Biochemist: What surface of the target does this antibody Fv cover?

Structural biologist: A largely helical face of a bacterial YdhG-like domain-containing protein, where hydrophobic side chains lie among charged ones. The structures and binding effects are all computed, and would need confirming by experiment.

Biochemist: The target sequence is: MAENKTKATDASIDAYIASRANAQQAADCLVLMTLLEKLTQHAPKMWGPSIVGFDSYRYTYDSGRSGEAPLAGFAIRGRELVVYLSCEDNDEPLFAKLGKHKMSKSCLYFKQLADLDLSVLEQLIVNSIQSVKRRYG

The starting heavy (HC) and light (LC) chains, each numbered sequentially, are: VH: QVQLQESGPGLVKPSQTLSLTCSFSGFSFSNRSMAIGWIRQPSGKGLEWLAHIFRNDVKSYNPSLKSRLTISKDTSKNQVSLKITSVTAADTAVYFCARMWAAFWAMDSWGQGTLVTVSS VL: DIQMTQSTSSLSASVGDRVTITCRASQSIDKRLNWYQQKPGKAVKLLIYWTNLLESGVPSRFSGSGSGTDYTLTISSLQQEDFATYFCQQGYSLPLTFGQGTKLEIK

This is the structural model for those sequences.
């Protein structure tokens, strides 16, 4: 558990993006960082080797153990970008309007931001932040 | 609160150098995606971007005026300056400074503007 | 350079009207389009960025849409304070360029 837990680090975000992103992805990462910093009011930090995270929250397992996670974040995954979302059931209409994407668990996958309606993505992120805050905090 | 304020000479004679200063407050001038830029508007006309500068001194100029423009900053005073050399009547305009988000190239906070008239 | 064209320089409208202002780019700008409001004697205000994201404090009656070369700003129910000049601006490439403006006047 503890060794598998992703944690905030001082690792360089610029180095991460330079090593993983093509030119189009790097431009989209800049947009995502600006948007997520605005919505969370926190500067980005690396979480583990591959997640750019904004703010944090604590969660507690039924056993009483706790951990930390980024309140919002994204990652570069090969030819795709990932935004992490804590979705509610009533978010389904927004996903229908979002544009070209894939959801798997809490991971929203897409190739480029130009394929998405960014205002819909913003609302999904706001809803995710609110959902996390209701549950944990 | 975010504030930007332009100051300039009001009146400049043709062929002289126009010097403008933008004083700003209420935000951290980070080098990530934030710049301070200059935009002008001749009377009854549209807006024209002139130049911008990042905290790390990376600069860009409108190519149509590039040889006449110099942008600089004084980080200790929270000031950004613009000089335009060899002015003519065509440089008569209201001059604005603005904070810019490089991710969107959007100017999210503007000063009130300062009128500069080039006349003999 | 990318030229931005606002085909209508002036519009007359009444309070309560739905108003649409258009903006065309000389090439595709991939939704990187911003809208500004200017009133005499006031600072210019950013209304919308990236086609349809509302700047903080902007009323929800303002909306944006578009893709490729064609973009619009819509005011769903015009208010007295909305009489102003509106500029579009592309954020796709340097030099940054603005439309010539559309003045919205009270009728």
């Amino acid at each position: 558990m503890a060794e598998n837990k992703t944690k905030a680090t001082d690792a360089s975000i610029d180095a991460y993006i330079a090593s993983r992103a093509n030119a189009q992805q790097a431009a989209d990462c800049l947009v995502l960082m600006t948007l997520l910093e605005k919505l969370t009011q926190h500067a980005p930090k690396m979480w583990g080797p591959s997640i750019v995270g904004f703010d944090s929250y604590r969660y507690t397992y039924d056993s009483g153990r706790s951990g930390e996670a980024p309140l919002a974040g994204f990652a570069i995954r090969g030819r795709e970008l990932v935004v992490y979302l804590s979705c509610e059931d009533n978010d389904e209409p927004l996903f229908a309007k979002l544009g070209k994407h894939k959801m798997s668990k809490s991971c929203l996958y897409f190739k480029q931001l130009a394929d998405l309606d960014l205002s819909v993505l913003e609302q999904l992120i706001v809803n995710s932040i609110q959902s996390v805050k209701r549950r944990y905090g | 609160q975010v504030q930007l304020q332009e100051s300039g000479p009001g009146l400049v004679k043709p062929s002289q150098t126009l010097s403008l200063t933008c004083s700003f407050s209420g935000f951290s001038f980070s080098n990530r995606s934030m710049a301070i830029g200059w935009i002008r508007q001749p009377s009854g006309k549209g807006l024209e971007w002139l130049a911008h500068i990042f905290r790390n001194d990376v600069k860009s100029y409108n190519p149509s005026l590039k040889s006449r423009l110099t942008i600089s900053k004084d980080t200790s005073k929270n000031q950004v300056s613009l000089k335009i050399t060899s002015v003519t009547a065509a440089d008569t305009a209201v001059y604005f400074c603005a904070r810019m988000w490089a991710a969107f190239w959007a100017m999210d906070s503007w000063g009130q503007g300062t009128l500069v008239t080039v006349s003999s | 350079d990318i030229q931005m064209t606002q085909s209508t320089s002036s519009l007359s409208a009444s309070v309560g009207d739905r108003v649409t202002i258009t903006c065309r780019a000389s090439q595709s700008i991939d939704k990187r389009l911003n809208w500004y409001q200017q009133k005499p004697g006031k600072a210019v205000k950013l209304l919308i960025y990236w086609t349809n994201l509302l700047e903080s404090g902007v009323p929800s009656r303002f909306s944006g849409s578009g893709s490729g070369t064609d973009y619009t700003l819509t005011i769903s129910s015009l208010q007295q304070e909305d009489f102003a000049t509106y500029f579009c601006q592309q954020g796709y490439s340097l030099p940054l360029t603005f439309g010539q403006g559309t003045k919205l006047e009270i009728k």

What does the first step, HC alanine 103 to serine, do?

Structural biologist: Predicted affinity increases, making this the baseline, the best design so far. Both side chains, in CDR-H3, rest against target Leu30, Val31 and Thr34, but serine adds a hydrogen bond to Thr34, which probably explains the gain.

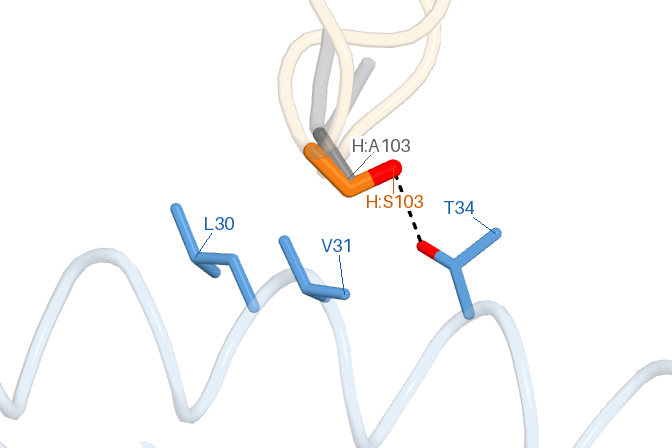
HC alanine 103 to serine beside target Leu30, Val31 and Thr34, with the old side chain gray, the new orange and the target blue. The close-ups each come from a single predicted structure, whose polar contacts are dashed; the text follows the consensus of the predictions, so the two can differ.

Biochemist: And LC aspartate 30 to serine with lysine 31 to leucine?

Structural biologist: That is a far poorer predicted binder, so the baseline stays. In CDR-L1, Asp30 touches target Ala114, while Lys31 hydrogen-bonds to the backbone of target Ala114 and Leu116. Leucine's side chain cannot donate such bonds, though the variant has no reliable pose to check.

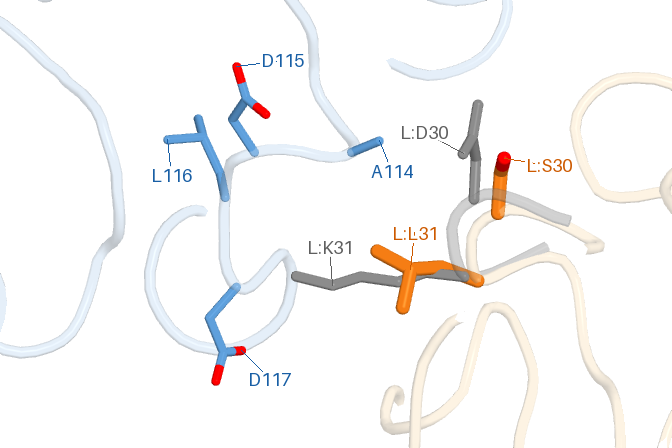
LC lysine 31 to leucine and aspartate 30 to serine, near target Ala114 and Leu116.

Biochemist: What about LC aspartate 30 to tryptophan with tryptophan 50 to leucine?

Structural biologist: It scores far below the baseline. Trp50 in CDR-L2 lies against target Leu113 and Leu118, and a smaller leucine may cover them poorly. Bulk at LC 30 could also interfere, but the new contacts are uncertain.

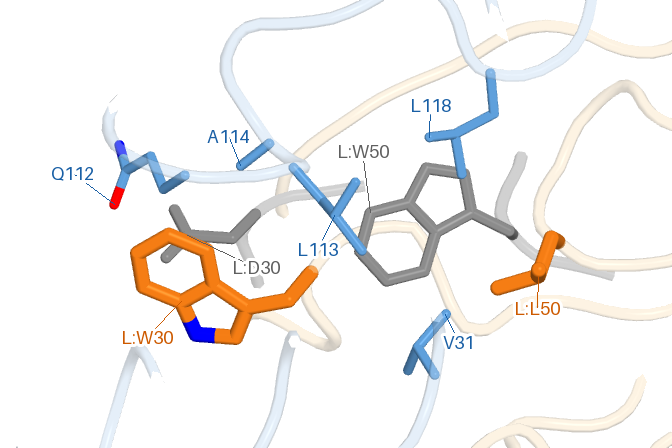
LC tryptophan 50 to leucine and aspartate 30 to tryptophan, near target Leu113, Ala114 and Leu118.

Biochemist: HC asparagine 31 to tyrosine, together with phenylalanine 104 to tyrosine?

Structural biologist: Predicted affinity decreases sharply. Asn31 in CDR-H1 only grazes target Glu37, whereas Phe104 in CDR-H3 sits on target Val31 and Thr34. A hydroxyl might be costly to bury there, but without a dependable pose, either edit could be responsible.

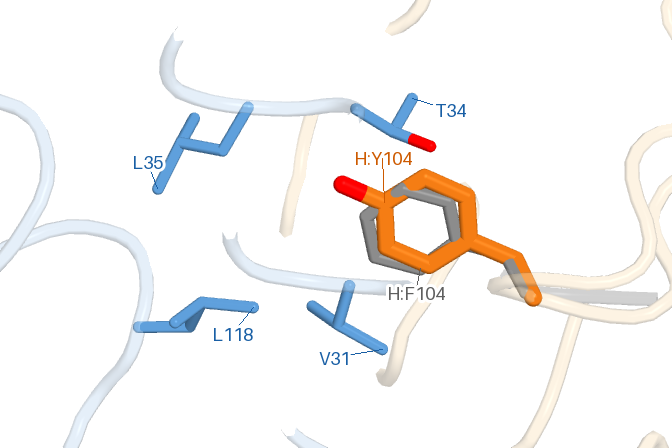
HC phenylalanine 104 to tyrosine, near target Val31, Thr34 and Leu35.

Biochemist: How about HC asparagine 31 to valine with serine 103 to alanine?

Structural biologist: It is predicted to bind far better and becomes the baseline. HC Val31 nestles against target Glu37, His42 and Ala43, and the antibody shifts. HC Arg32 now meets target Pro44 and makes a backbone hydrogen bond to Glu37, while HC Ser33 bonds to target Thr34. HC 103 loses its hydrogen bond, and LC Asp30 and Lys31 release their earlier contacts. Since alanine restores the starting residue, valine accounts for the gain over the start, plausibly through better nonpolar packing.

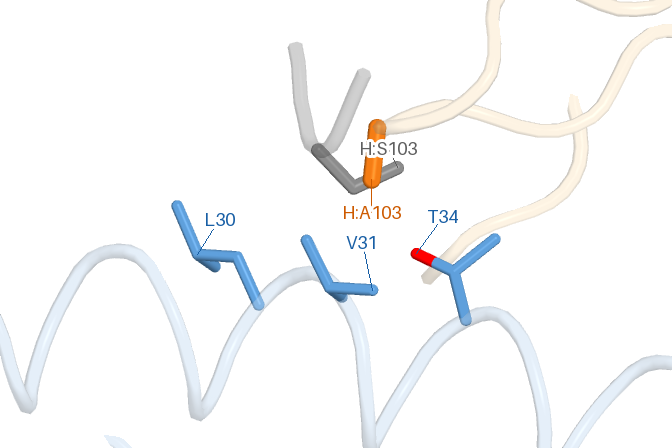
HC serine 103 to alanine, near target Leu30, Val31 and Thr34.

Biochemist: What follows from HC arginine 55 to leucine and LC tyrosine 49 to aspartate?

Structural biologist: The pair underperforms badly in silico. CDR-H2 loses Arg55's contact with target Thr6 and salt bridge to Asp10. In the LC framework, Tyr49 leans on target Lys38 and hydrogen-bonds to Glu122. Aspartate instead forms a salt bridge to Lys38, but HC Asp108 loses its own, so the trade looks unfavorable.

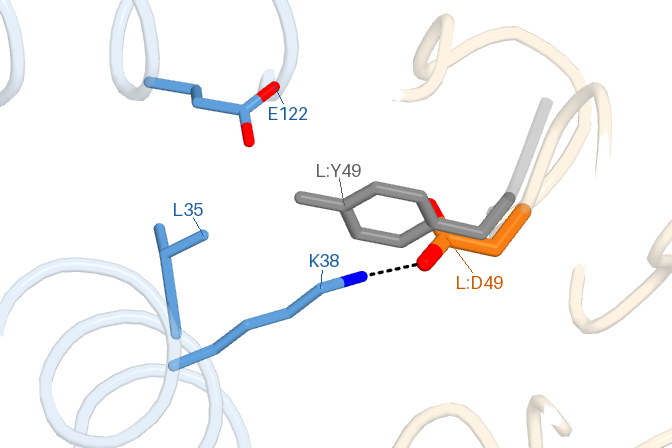
LC tyrosine 49 to aspartate, near target Leu35, Lys38 and Glu122.

Biochemist: And HC valine 31 to leucine with alanine 103 to proline?

Structural biologist: Predicted affinity is essentially unchanged, and the baseline stands. Leucine additionally reaches target Gln41, but HC Trp101 loses that contact, and proline gives up target Leu30. Gains and losses may cancel.

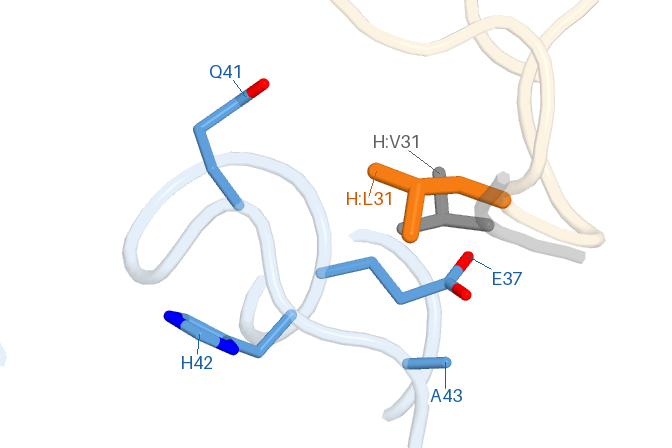
HC valine 31 to leucine, near target Glu37, Gln41, His42 and Ala43.

Biochemist: HC phenylalanine 104 to proline, with LC leucine 53 to glycine?

Structural biologist: This step scores far below the baseline. HC Phe104 covers target Val31, Thr34 and Leu35, and Leu53 in CDR-L2 covers target Leu118, Ser119 and Glu122. The variant cannot be placed reliably, but lost hydrophobic surface is a likely cause.

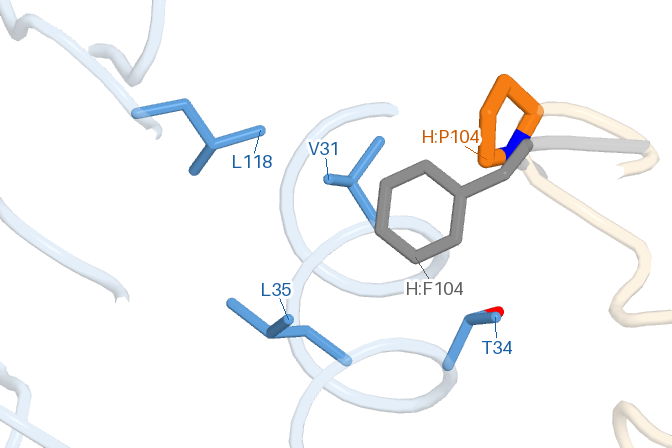
HC phenylalanine 104 to proline, laid onto the earlier design's pose, near target Val31, Thr34 and Leu35.

Biochemist: What about HC valine 31 to leucine with alanine 106 to aspartate?

Structural biologist: It is a better predicted binder, and both edits carry forward. Leucine again adds target Gln41. In CDR-H3, Ala106 has no stable contact, whereas aspartate forms a salt bridge with target Lys38, although HC Asp108 loses packing there. The charge pairing plausibly helps, but neither edit appears alone.

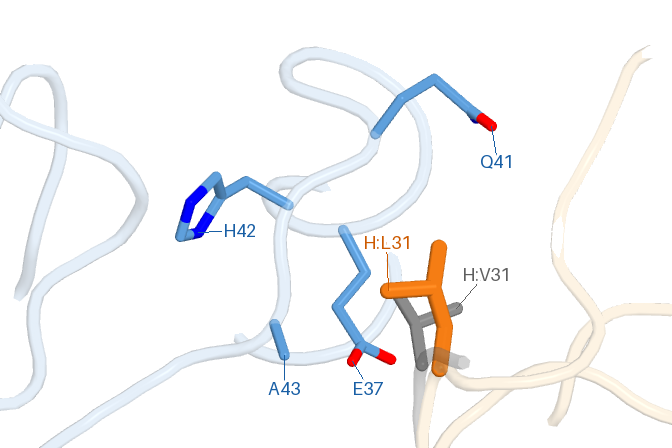
HC valine 31 to leucine, beside target Glu37, Gln41, His42 and Ala43.

Biochemist: And HC alanine 103 to arginine with phenylalanine 104 to leucine?

Structural biologist: Predicted affinity decreases. Arginine keeps only target Leu30, losing Val31 and Thr34. In this baseline HC Phe104 spans target Val31, Thr34, Leu35 and Lys38, of which leucine retains just Thr34. A new hydrogen bond from LC Tyr49 to target Glu122 apparently cannot compensate.

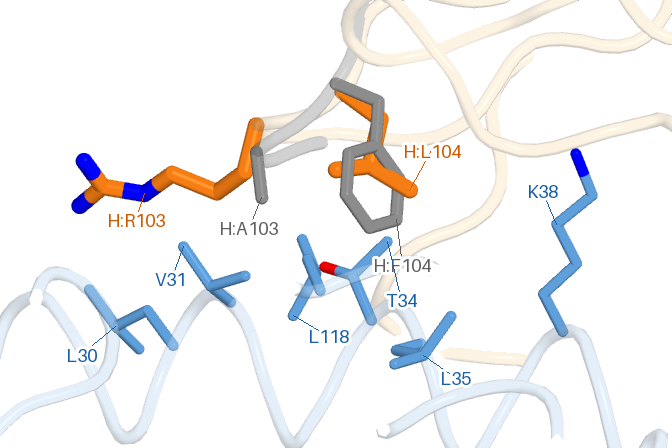
HC phenylalanine 104 to leucine and alanine 103 to arginine, near target Leu30, Val31 and Thr34.

Biochemist: How do HC arginine 32 to histidine and serine 33 to leucine fare?

Structural biologist: They underperform in silico. Arginine's salt bridges to target Asp10 and Asp14 give way to a hydrogen bond with Asp10 from the mostly neutral histidine. Leucine adds packing on target Met33 but lacks serine's side-chain hydrogen bonds to Thr34 and Glu37. This acidic region seems to prefer charged and polar partners.

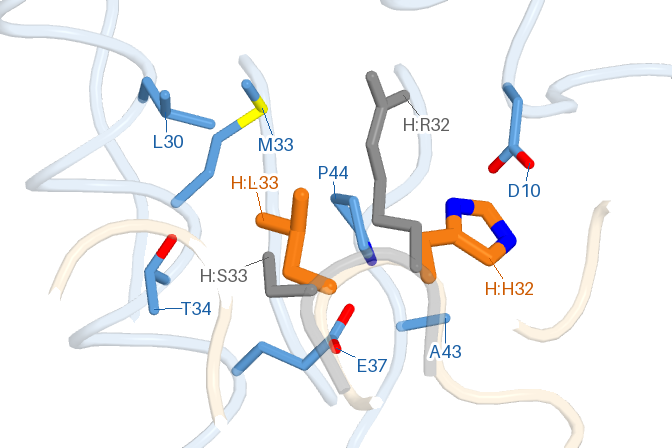
HC arginine 32 to histidine and serine 33 to leucine, near target Asp10, Thr34 and Glu37.

Biochemist: HC alanine 102 to isoleucine, plus phenylalanine 104 to isoleucine?

Structural biologist: That is predicted to bind far worse. Ala102 in CDR-H3 just brushes target Thr34, and isoleucine adds only a faint touch on Leu30. HC Ile104 holds no lasting contact, perhaps because its short, branched side chain lacks the ring's reach.

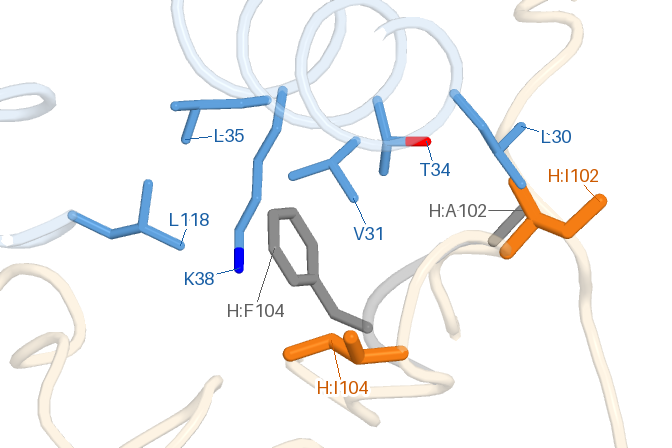
HC phenylalanine 104 to isoleucine and alanine 102 to isoleucine, near target Leu30, Val31 and Thr34.

Biochemist: And HC phenylalanine 104 to leucine alone?

Structural biologist: It is a poorer predicted binder. The ring's broad contact shrinks to a glancing one with target Val31. This isolated edit suggests that hydrophobicity is not enough, and that size and shape matter.

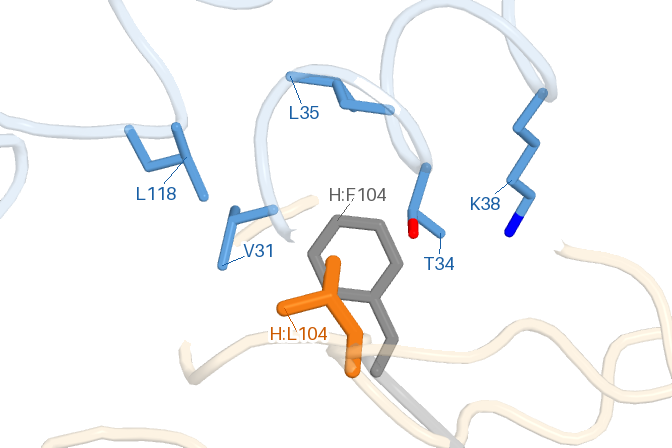
HC phenylalanine 104 to leucine, near target Val31, Thr34, Leu35 and Lys38.

Biochemist: What of HC leucine 31 to arginine with serine 33 to arginine?

Structural biologist: Predicted affinity decreases steeply. Two long, charged side chains may disrupt leucine's packing around target His42 and serine's hydrogen bonds, despite the negative target Glu37 nearby. No trustworthy pose supports a firmer explanation.

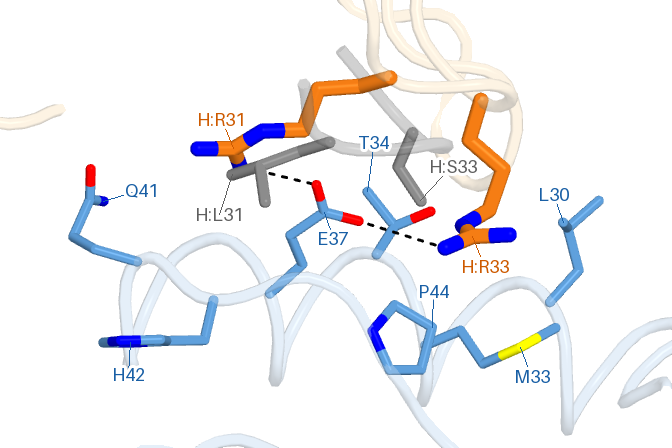
HC leucine 31 to arginine and serine 33 to arginine, near target Thr34, Glu37 and His42.

Biochemist: And HC leucine 31 to threonine with aspartate 108 to serine?

Structural biologist: It scores below the baseline. Threonine hydrogen-bonds to target Glu37 but loses Gln41, His42 and Ala43, and HC Ser33 loses its bond to target Thr34. Either residue at HC 108 only skims target Lys38, so the CDR-H1 losses seem the likelier cause, though the edits are not separated.

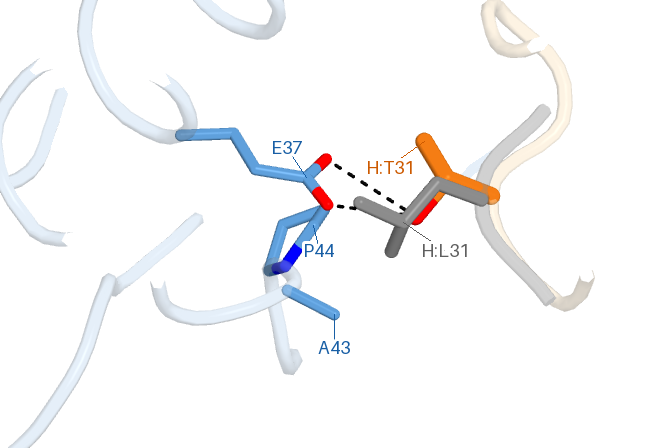
HC leucine 31 to threonine, with the old binder laid onto the new pose, near target Glu37, Ala43 and Pro44.

Biochemist: Which design is best overall?

Structural biologist: The one from step nine, which differs from the start by HC asparagine 31 to leucine and alanine 106 to aspartate. It is predicted to bind far better than the start, with a confidently modelled interface: VH: QVQLQESGPGLVKPSQTLSLTCSFSGFSFSLRSMAIGWIRQPSGKGLEWLAHIFRNDVKSYNPSLKSRLTISKDTSKNQVSLKITSVTAADTAVYFCARMWAAFWDMDSWGQGTLVTVSS VL: DIQMTQSTSSLSASVGDRVTITCRASQSIDKRLNWYQQKPGKAVKLLIYWTNLLESGVPSRFSGSGSGTDYTLTISSLQQEDFATYFCQQGYSLPLTFGQGTKLEIK

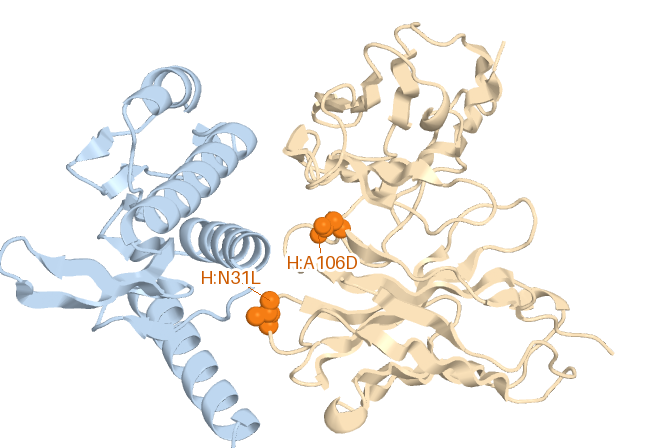
The final complex, with the target pale blue, the binder pale orange and side chains that differ from the start as orange spheres.

Biochemist: So what does this target want from a binder?

Structural biologist: The predictions favor an aliphatic residue at HC 31 against target Glu37, His42 and Ala43, serine at HC 33 for hydrogen bonds, and arginines at HC 32 and 55 facing the target's aspartates. Along the helix bearing target Thr34, they favor HC Trp101, a small residue at HC 103 and phenylalanine at HC 104. Target Lys38 pairs with acidic HC Asp106 and LC Glu55, with LC Tyr49 alongside, while LC Trp50 and Leu53 cover target Leu118.

They argue against replacing HC Phe104 and, less certainly because those edits come in pairs, against bulky residues at HC 33 or 103, removing the arginines, or trimming the LC's hydrophobic contacts.